# Mutating a nanobody against peptidoglycan-associated lipoprotein

The target, peptidoglycan-associated lipoprotein from Alteromonadaceae: MQLNKIFKGLVIALPVLTMMACSSTDETAAKAASEESRIAQEQAQADRKAQEARDSMVETGTVNPVMTPAEEMQQQLNALENNQLVYFDFDRASISSDFYNILDQHAAFLVKNIGQSIVIEGHCDSRGTPEYNIALGESRAKSVQTYLLNAGVSASQISVVSYGEEKPVNNDSSEAAFAENRRGVLVYQ

The starting nanobody (VHH), 119 residues: QVKLQESGGGLVQPGGSLRLSCASSVPLSNFNNLGWYRQAPGKQRELVAGILGPGMTAYADSVKGRFTISRDDAKNTVFLQMNSLTTEDTAVYYCNARSFRRGVVYDYWGQGTQVTVSS

Structure prediction before any mutation:
């Protein structure tokens, strides 16, 4: 049982006025606004009910931790940060299908959490000129960005940066080391 | 508390094969990268084979085509199949696992297993 902490009361972020305004002016925009309002109201109701249940159980010694939506988001984020790398073949910026599942998990999280943003870092191995590798790193970061956009992530949640060859994780000159450096990194803000 | 334990090293004749195993005390999915390094006497430790992310593999040129890295998630074990061995493959072989957390790289190492290739 995961419910120990509650949000207060009916959120109230769903006043009747909001629903009436949404249905009377622009059906597409009204539908989106109505959905946000409905979700907020449901959260407020759940919080109030959980608080009332916890209050009635006071001093019985039966208390289980309740994760707030923010704590659940942080737990999900911690898990995603264990899996934030995409690797690339030499001189390519295309996304291997090996990474689709990883990227789909990040995309699902970002779509669900519209206030969360990321920076996608593009990185290269040391072969080629620094200028070429800046451009290649940018292409790699943009490939990851494009994947997330196509999976429904909002453009406002994503920024890209290229470090080219400037931040290696392995300085050896072997192909195995080069492969470790050819990467995109999803950095949550 | 992450522990990596290698096994399967030993003495083998040139042209022979060995299979190294690395048992992890935690699920392999806790790591971003898995790899085998080796260190020959008087040389620096070098990355021999790696599994990057969910399954992309990379090999040092000197072992490509002869060595195969693999993983068994149900057994929390990483393998290195080593075929067509030569005396140049004589080294201590180390299992490595790497995780990334908020921009910090954490490396975990086994104690190593000796591989000796000699006539």

Residues are numbered sequentially along each chain, not by an antibody scheme. The site centres on the target's strand residues L85 and Y87 and a helix carrying A176, A179 and the acidic E180. In the nanobody's CDR1, N32 and N33 hydrogen-bond to the target's N82 backbone and Y87, respectively. In CDR2, L52 lies against target Y87, A179 and E180, while P54 reaches target D98, F99 and I102. In CDR3, F100 rests on target L85, and R98 and R102 form salt bridges with target E180 and E81.

All structures and binding outcomes here come from computation, not experiment. Each trial mutates the template, meaning the best nanobody so far, and is compared with it.

## 1. A58K

A58K is predicted to weaken binding. The CDR2 alanine sits against target A176, a meeting of two very small side chains. The lysine variant cannot be placed reliably on the target, so its contacts are unknown, but a long, charged side chain plausibly fits poorly here.

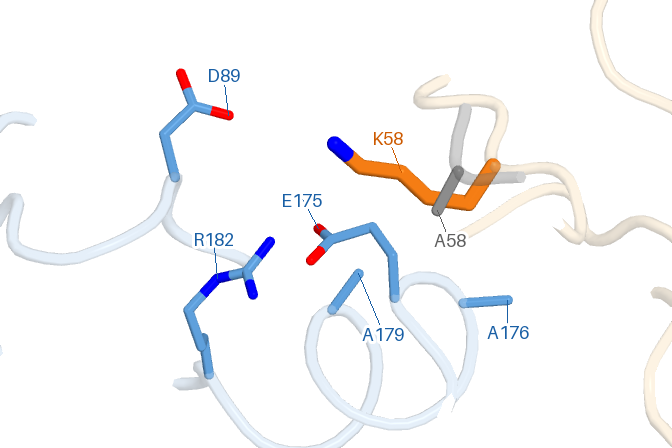
A58K near target E175, A176 and A179, with the old side chain gray, the new one orange and target residues blue. Throughout, dashed lines are the polar contacts of just the one model drawn; the text goes by what most predictions agree on, which may be fewer bonds.

## 2. N32E + P54N

With N32E + P54N, predicted binding is greatly reduced. In the template, N32 bonds to the target's N82 backbone and touches L85, and P54 meets the largely hydrophobic patch around target F99 and I102. The variant has no dependable pose. Glutamate lacks asparagine's side-chain hydrogen-bond donor, and asparagine lacks proline's rigid, nonpolar ring, so either mutation could be responsible.

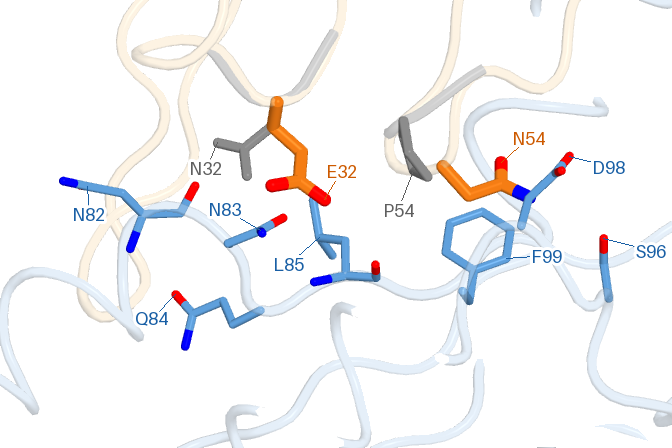
N32E + P54N laid onto the template's pose, near target N82, L85, D98 and F99.

## 3. L52E

L52E underperforms by a wide margin in silico. Leucine bridges target Y87, A179 and E180, whereas the glutamate variant finds no convincing placement. The likely problem is twofold: a hydrophobic contact is removed, and a negative charge arrives beside target E180. The starting design remains the template.

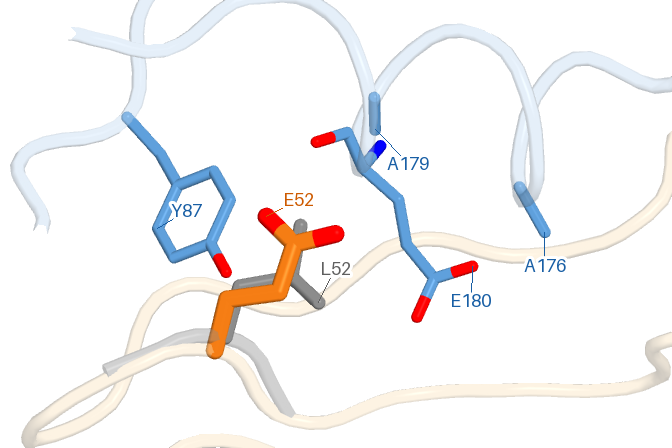
L52E laid onto the template's pose, among target Y87, A176, A179 and E180.

## 4. R98K

R98K is predicted to strengthen binding greatly and is carried forward. Lysine keeps this CDR3 position's salt bridge to target E180 and adds a contact with target V169, although nanobody N33 stops leaning on target Y87. The slimmer side chain may fit better than arginine's broad guanidinium group, offering its amine to the acid and its methylenes to the valine. Even a mutation that conserves charge can matter a great deal.

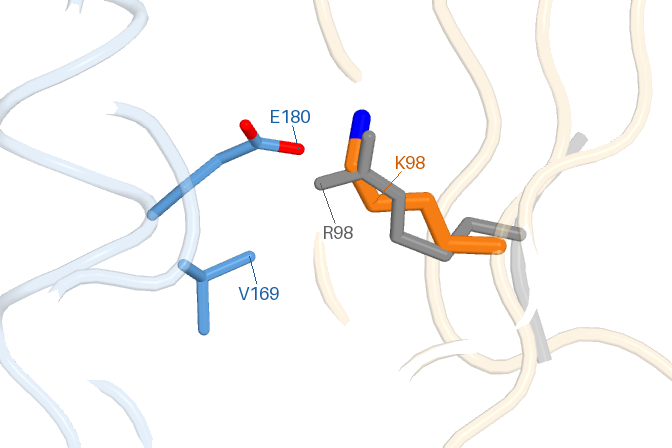
R98K beside target V169 and E180.

## 5. K98R + V104D

Predicted binding is sharply reduced by K98R + V104D. The restored arginine still pairs with target E180, but it hydrogen-bonds to the backbone of target V169 instead of nestling against that residue. Framework L47 also loses touch with target E180. CDR3 position 104 makes no lasting contact as either valine or aspartate. Given trial 4, the reversal at 98 is the likelier cause, and the template keeps K98.

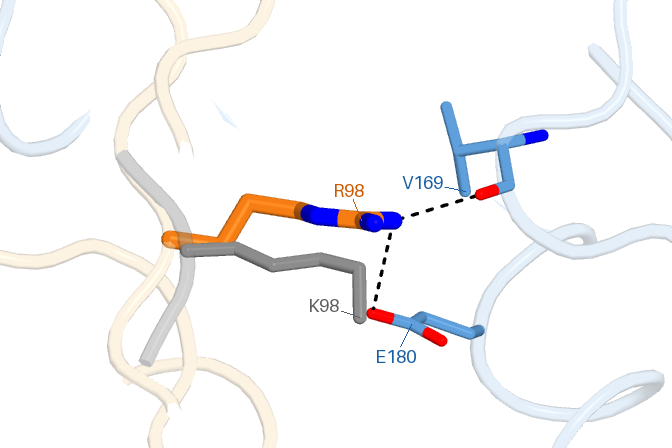
K98R beside target V169 and E180.

## 6. A58V + R101Y

A58V + R101Y underperforms the template in silico. Locally, both mutations add contacts. V58 reaches target A179 as well as A176. In CDR3, where R101 only grazes the surface, Y101 lies against target E81 and bonds through its backbone to target Q84. Elsewhere, however, nanobody N32, N33 and Y37 lose their hydrogen bonds to target N82, E180 and N170, respectively. Accommodating the new side chains may cost more than their contacts return.

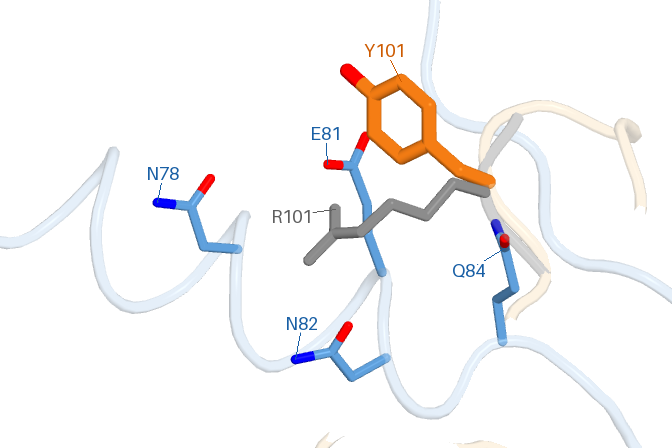
R101Y near target N78, E81, N82 and Q84.

## 7. L52F + V104E

Predicted binding is improved by L52F + V104E, and both mutations join the template. F52 meets the same target residues as leucine, Y87, A179 and E180, with a larger aromatic surface. E104 turns an idle position into a salt bridge with K31 on a target helix. Nanobody K98 also settles against target E180, while L47 loses that contact and R102 loses its bridge to target E81. Better filling at 52 and the new charge pair are both plausible contributors, and this trial cannot separate them.

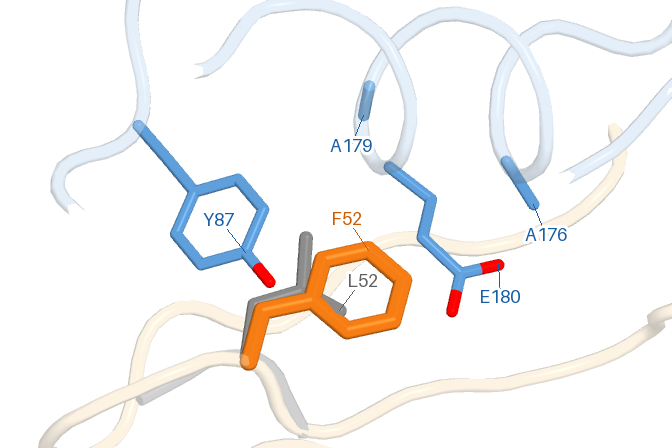
L52F, with the old binder laid onto the new pose, among target Y87, A176, A179 and E180.

## 8. F100V + R101G

F100V + R101G is predicted to weaken binding severely. F100 spans target Q84, L85 and V169, but valine reaches only L85. Glycine gives up R101's contact with target R38 and merely brushes target Q84, and nanobody K98 comes away from target V169. Removing the like-charge encounter between the arginines is evidently not enough to compensate. Lost hydrophobic coverage and a more flexible CDR3 are reasonable explanations.

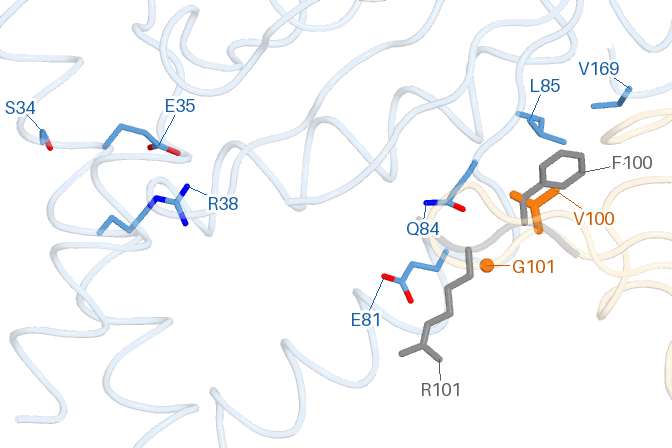
F100V + R101G near target R38, Q84, L85 and V169.

## 9. F52Y + R101K

F52Y + R101K leaves predicted binding essentially unchanged, so neither is kept. Tyrosine preserves the ring's contacts and adds a hydrogen bond to the backbone of target A176. K101 leaves target R38 and only skims N78, E81 and Q84, while nanobody N33 and L47 gain contacts. Position 52 appears to accept either ring, although a gain from one mutation could be masking a loss from the other.

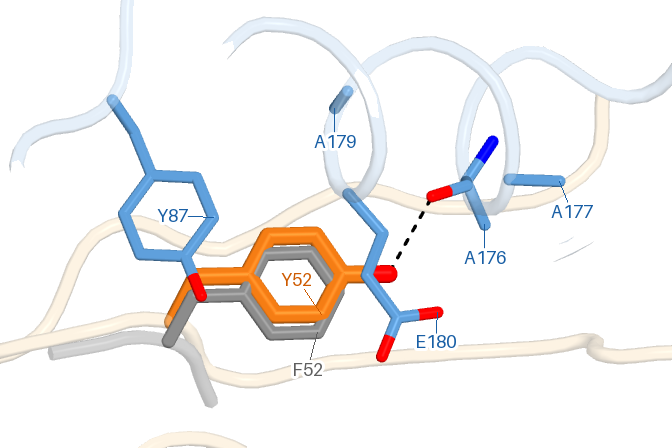
F52Y among target Y87, A176, A177, A179 and E180.

## 10. N33E + F52L

With N33E + F52L, predicted binding is reduced. N33 hydrogen-bonds to both target Y87 and E180. Glutamate touches both but keeps only the bond to Y87, and it brings a negative charge close to E180. L52 retains phenylalanine's partners, yet nanobody K98 fits less closely against target E180 and L47 loses its backbone bond to target D172. Charge repulsion and the smaller side chain at 52 may both contribute.

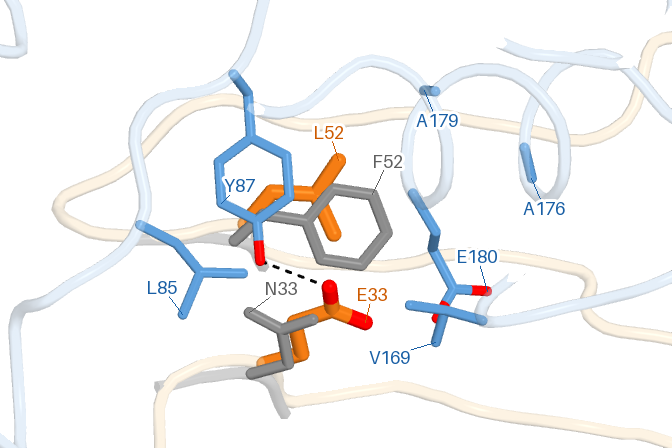
N33E + F52L near target Y87, A179 and E180.

## 11. N32P + Y59L

N32P + Y59L performs about as well as the template in silico and is not adopted. Proline stays against target L85 but cannot make asparagine's bond to the target's N82 backbone. CDR2 position 59 remains at the fringe, near target E175 and A176. The framework's hydrogen bonds to target N170 and D172 also disappear, while nanobody N33 moves against target E180. The contacts do not explain why these losses cost so little.

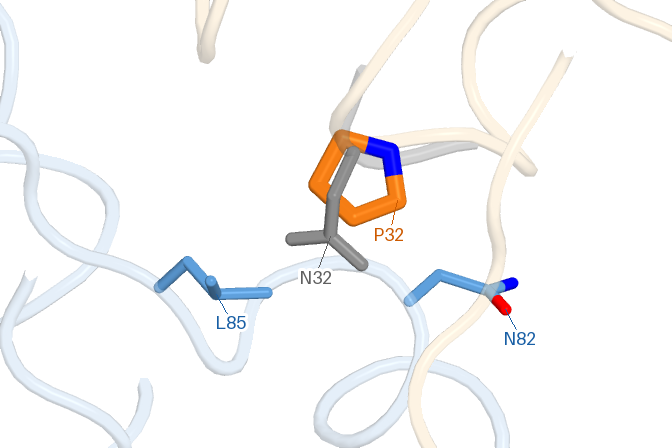
N32P, with the old binder laid onto the new pose, beside target N82 and L85.

## 12. F52N + G103W

A large reduction in predicted binding follows F52N + G103W. No trustworthy pose emerges, so only the template's contacts offer clues. Asparagine replaces the ring lying on target Y87, A179 and E180 with a small polar group, echoing the loss of hydrophobicity in trial 3. Tryptophan may also crowd the CDR3 spot where glycine just reaches target Q84 and V187.

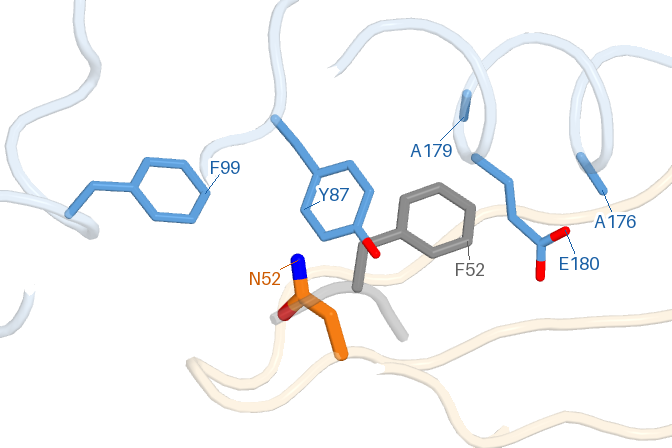
F52N among target Y87, F99, A176, A179 and E180.

## 13. P27L

Predicted binding is about the same with P27L, and the template stays as it is. The CDR1 proline has no persistent partner. Leucine, which unlike proline has a backbone NH, forms a main-chain hydrogen bond to target Q43. Nanobody V2 and V26 also meet target I39, and V26 touches target Q43. Meanwhile nanobody P54 loses target I102, which may offset these gains.

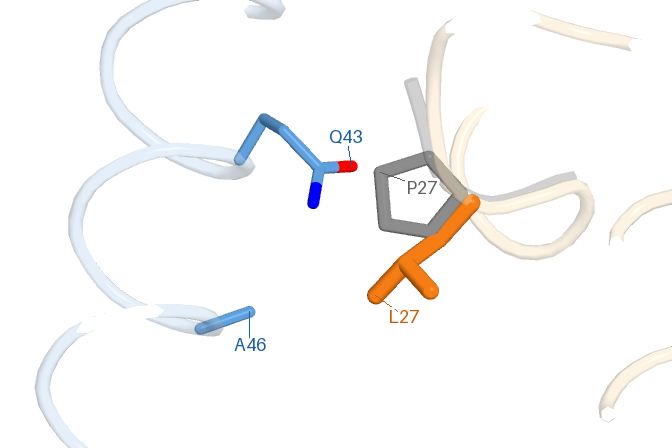
P27L near target Q43 and A46.

## 14. S99R

S99R makes no appreciable difference to predicted binding and is not retained. The CDR3 serine touches target E35, so an arginine might seem well placed for a salt bridge. Instead the pose shifts, and R99 finds no stable partner. A nearby opposite charge does not guarantee a pairing.

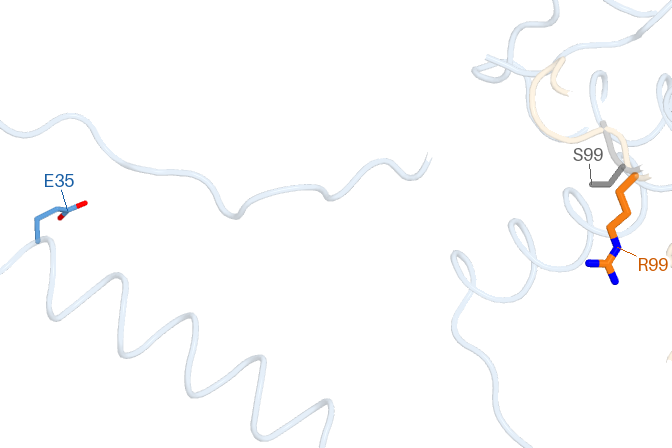
S99R near target E35.

## 15. N33G + R101Y

N33G + R101Y strongly underperforms in silico. Glycine removes N33's hydrogen bonds to target Y87 and E180, and Y101 trades the contact with target R38 for glancing ones with A46 and Q84. The nanobody shifts, bringing its V105 against target V169. Losing the N33 bonds is a plausible cause, but R101Y also features in the unfavorable trial 6 and may share responsibility.

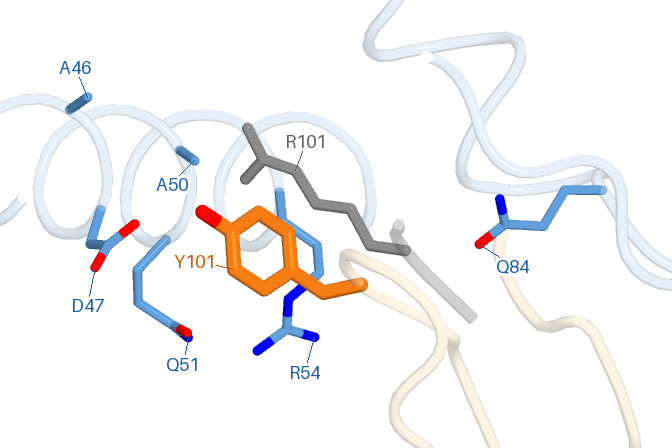
R101Y, with the old binder laid onto the new pose, shown with target A46, A50, R54 and Q84.

## 16. F52L + F100T

F52L + F100T is predicted to weaken binding. Threonine keeps target Q84 but loses the hydrophobic L85 and V169, and the pose moves. Leucine again holds the same partners as F52. As in trial 10, nanobody K98 sits less snugly on target E180 and L47 loses its bond to target D172. This recurrence suggests that the ring at 52 supports neighboring contacts, although neither trial isolates it.

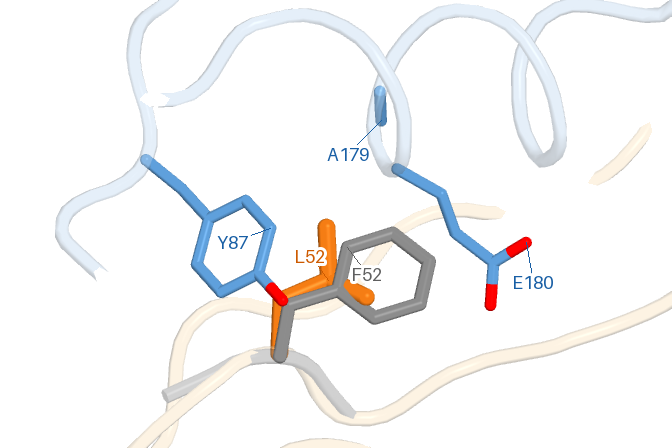
F52L, with the old binder laid onto the new pose, beside target Y87, A179 and E180.

## 17. P27L + N30I

P27L + N30I outperforms the template in silico, and both mutations are kept. L27 again bonds through its backbone to target Q43, with nanobody V2 and V26 against target I39. In the same loop, N30 only grazes target I39 and N82, whereas isoleucine sits against I39 and E42. Nanobody F100 loses its contact with target Q84. Because P27L alone is neutral, the gain points to N30I, probably through a fuller hydrophobic patch around target I39. Whether it needs L27 is untested.

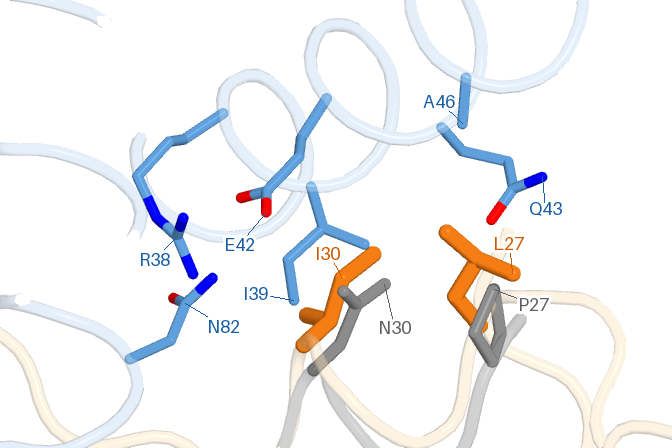
P27L + N30I near target I39, E42, Q43 and N82.

## The final design

The best design carries P27L + N30I + L52F + R98K + V104E. Its modelled interface is confident, and its predicted binding is greatly improved over the start.

Final sequence: QVKLQESGGGLVQPGGSLRLSCASSVLLSIFNNLGWYRQAPGKQRELVAGIFGPGMTAYADSVKGRFTISRDDAKNTVFLQMNSLTTEDTAVYYCNAKSFRRGEVYDYWGQGTQVTVSS

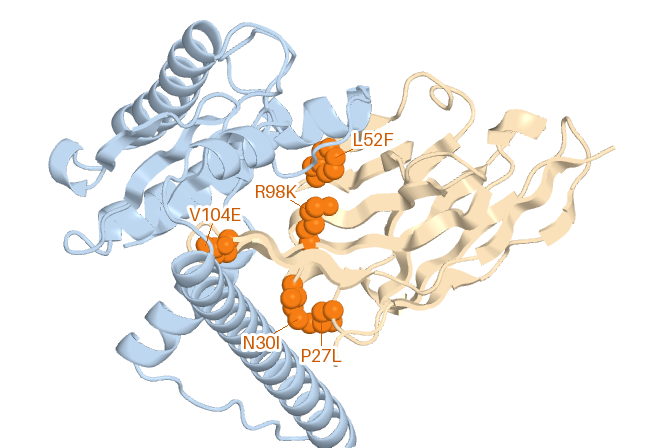
The final complex, with the target pale blue, the nanobody pale orange and side chains that differ from the start as orange spheres.

## What this target wants from a binder

The predictions favor a core built around target Y87 and E180. Nanobody position 52 suits a large hydrophobic side chain, with phenylalanine in the best design and tyrosine apparently tolerated. At 98, lysine is clearly preferred to arginine, pairing with target E180 while touching V169. Paired mutations suggest keeping asparagine at 33, a neutral hydrogen-bond partner for both core residues, and phenylalanine at 100 to cover target L85 and V169.

Along the target's helical stretch from K31 to Q43, the predictions favor a hydrophobic residue at nanobody position 30, facing target I39. Glutamate at 104, opposite target K31, may also help, though it is never tested alone.

The changes to avoid are acidic side chains near target E180, polar replacements at nanobody position 52, smaller residues at 100, and probably anything bulkier than alanine at 58. An added contact counts for little on its own, since several variants gain one without any improvement in predicted binding.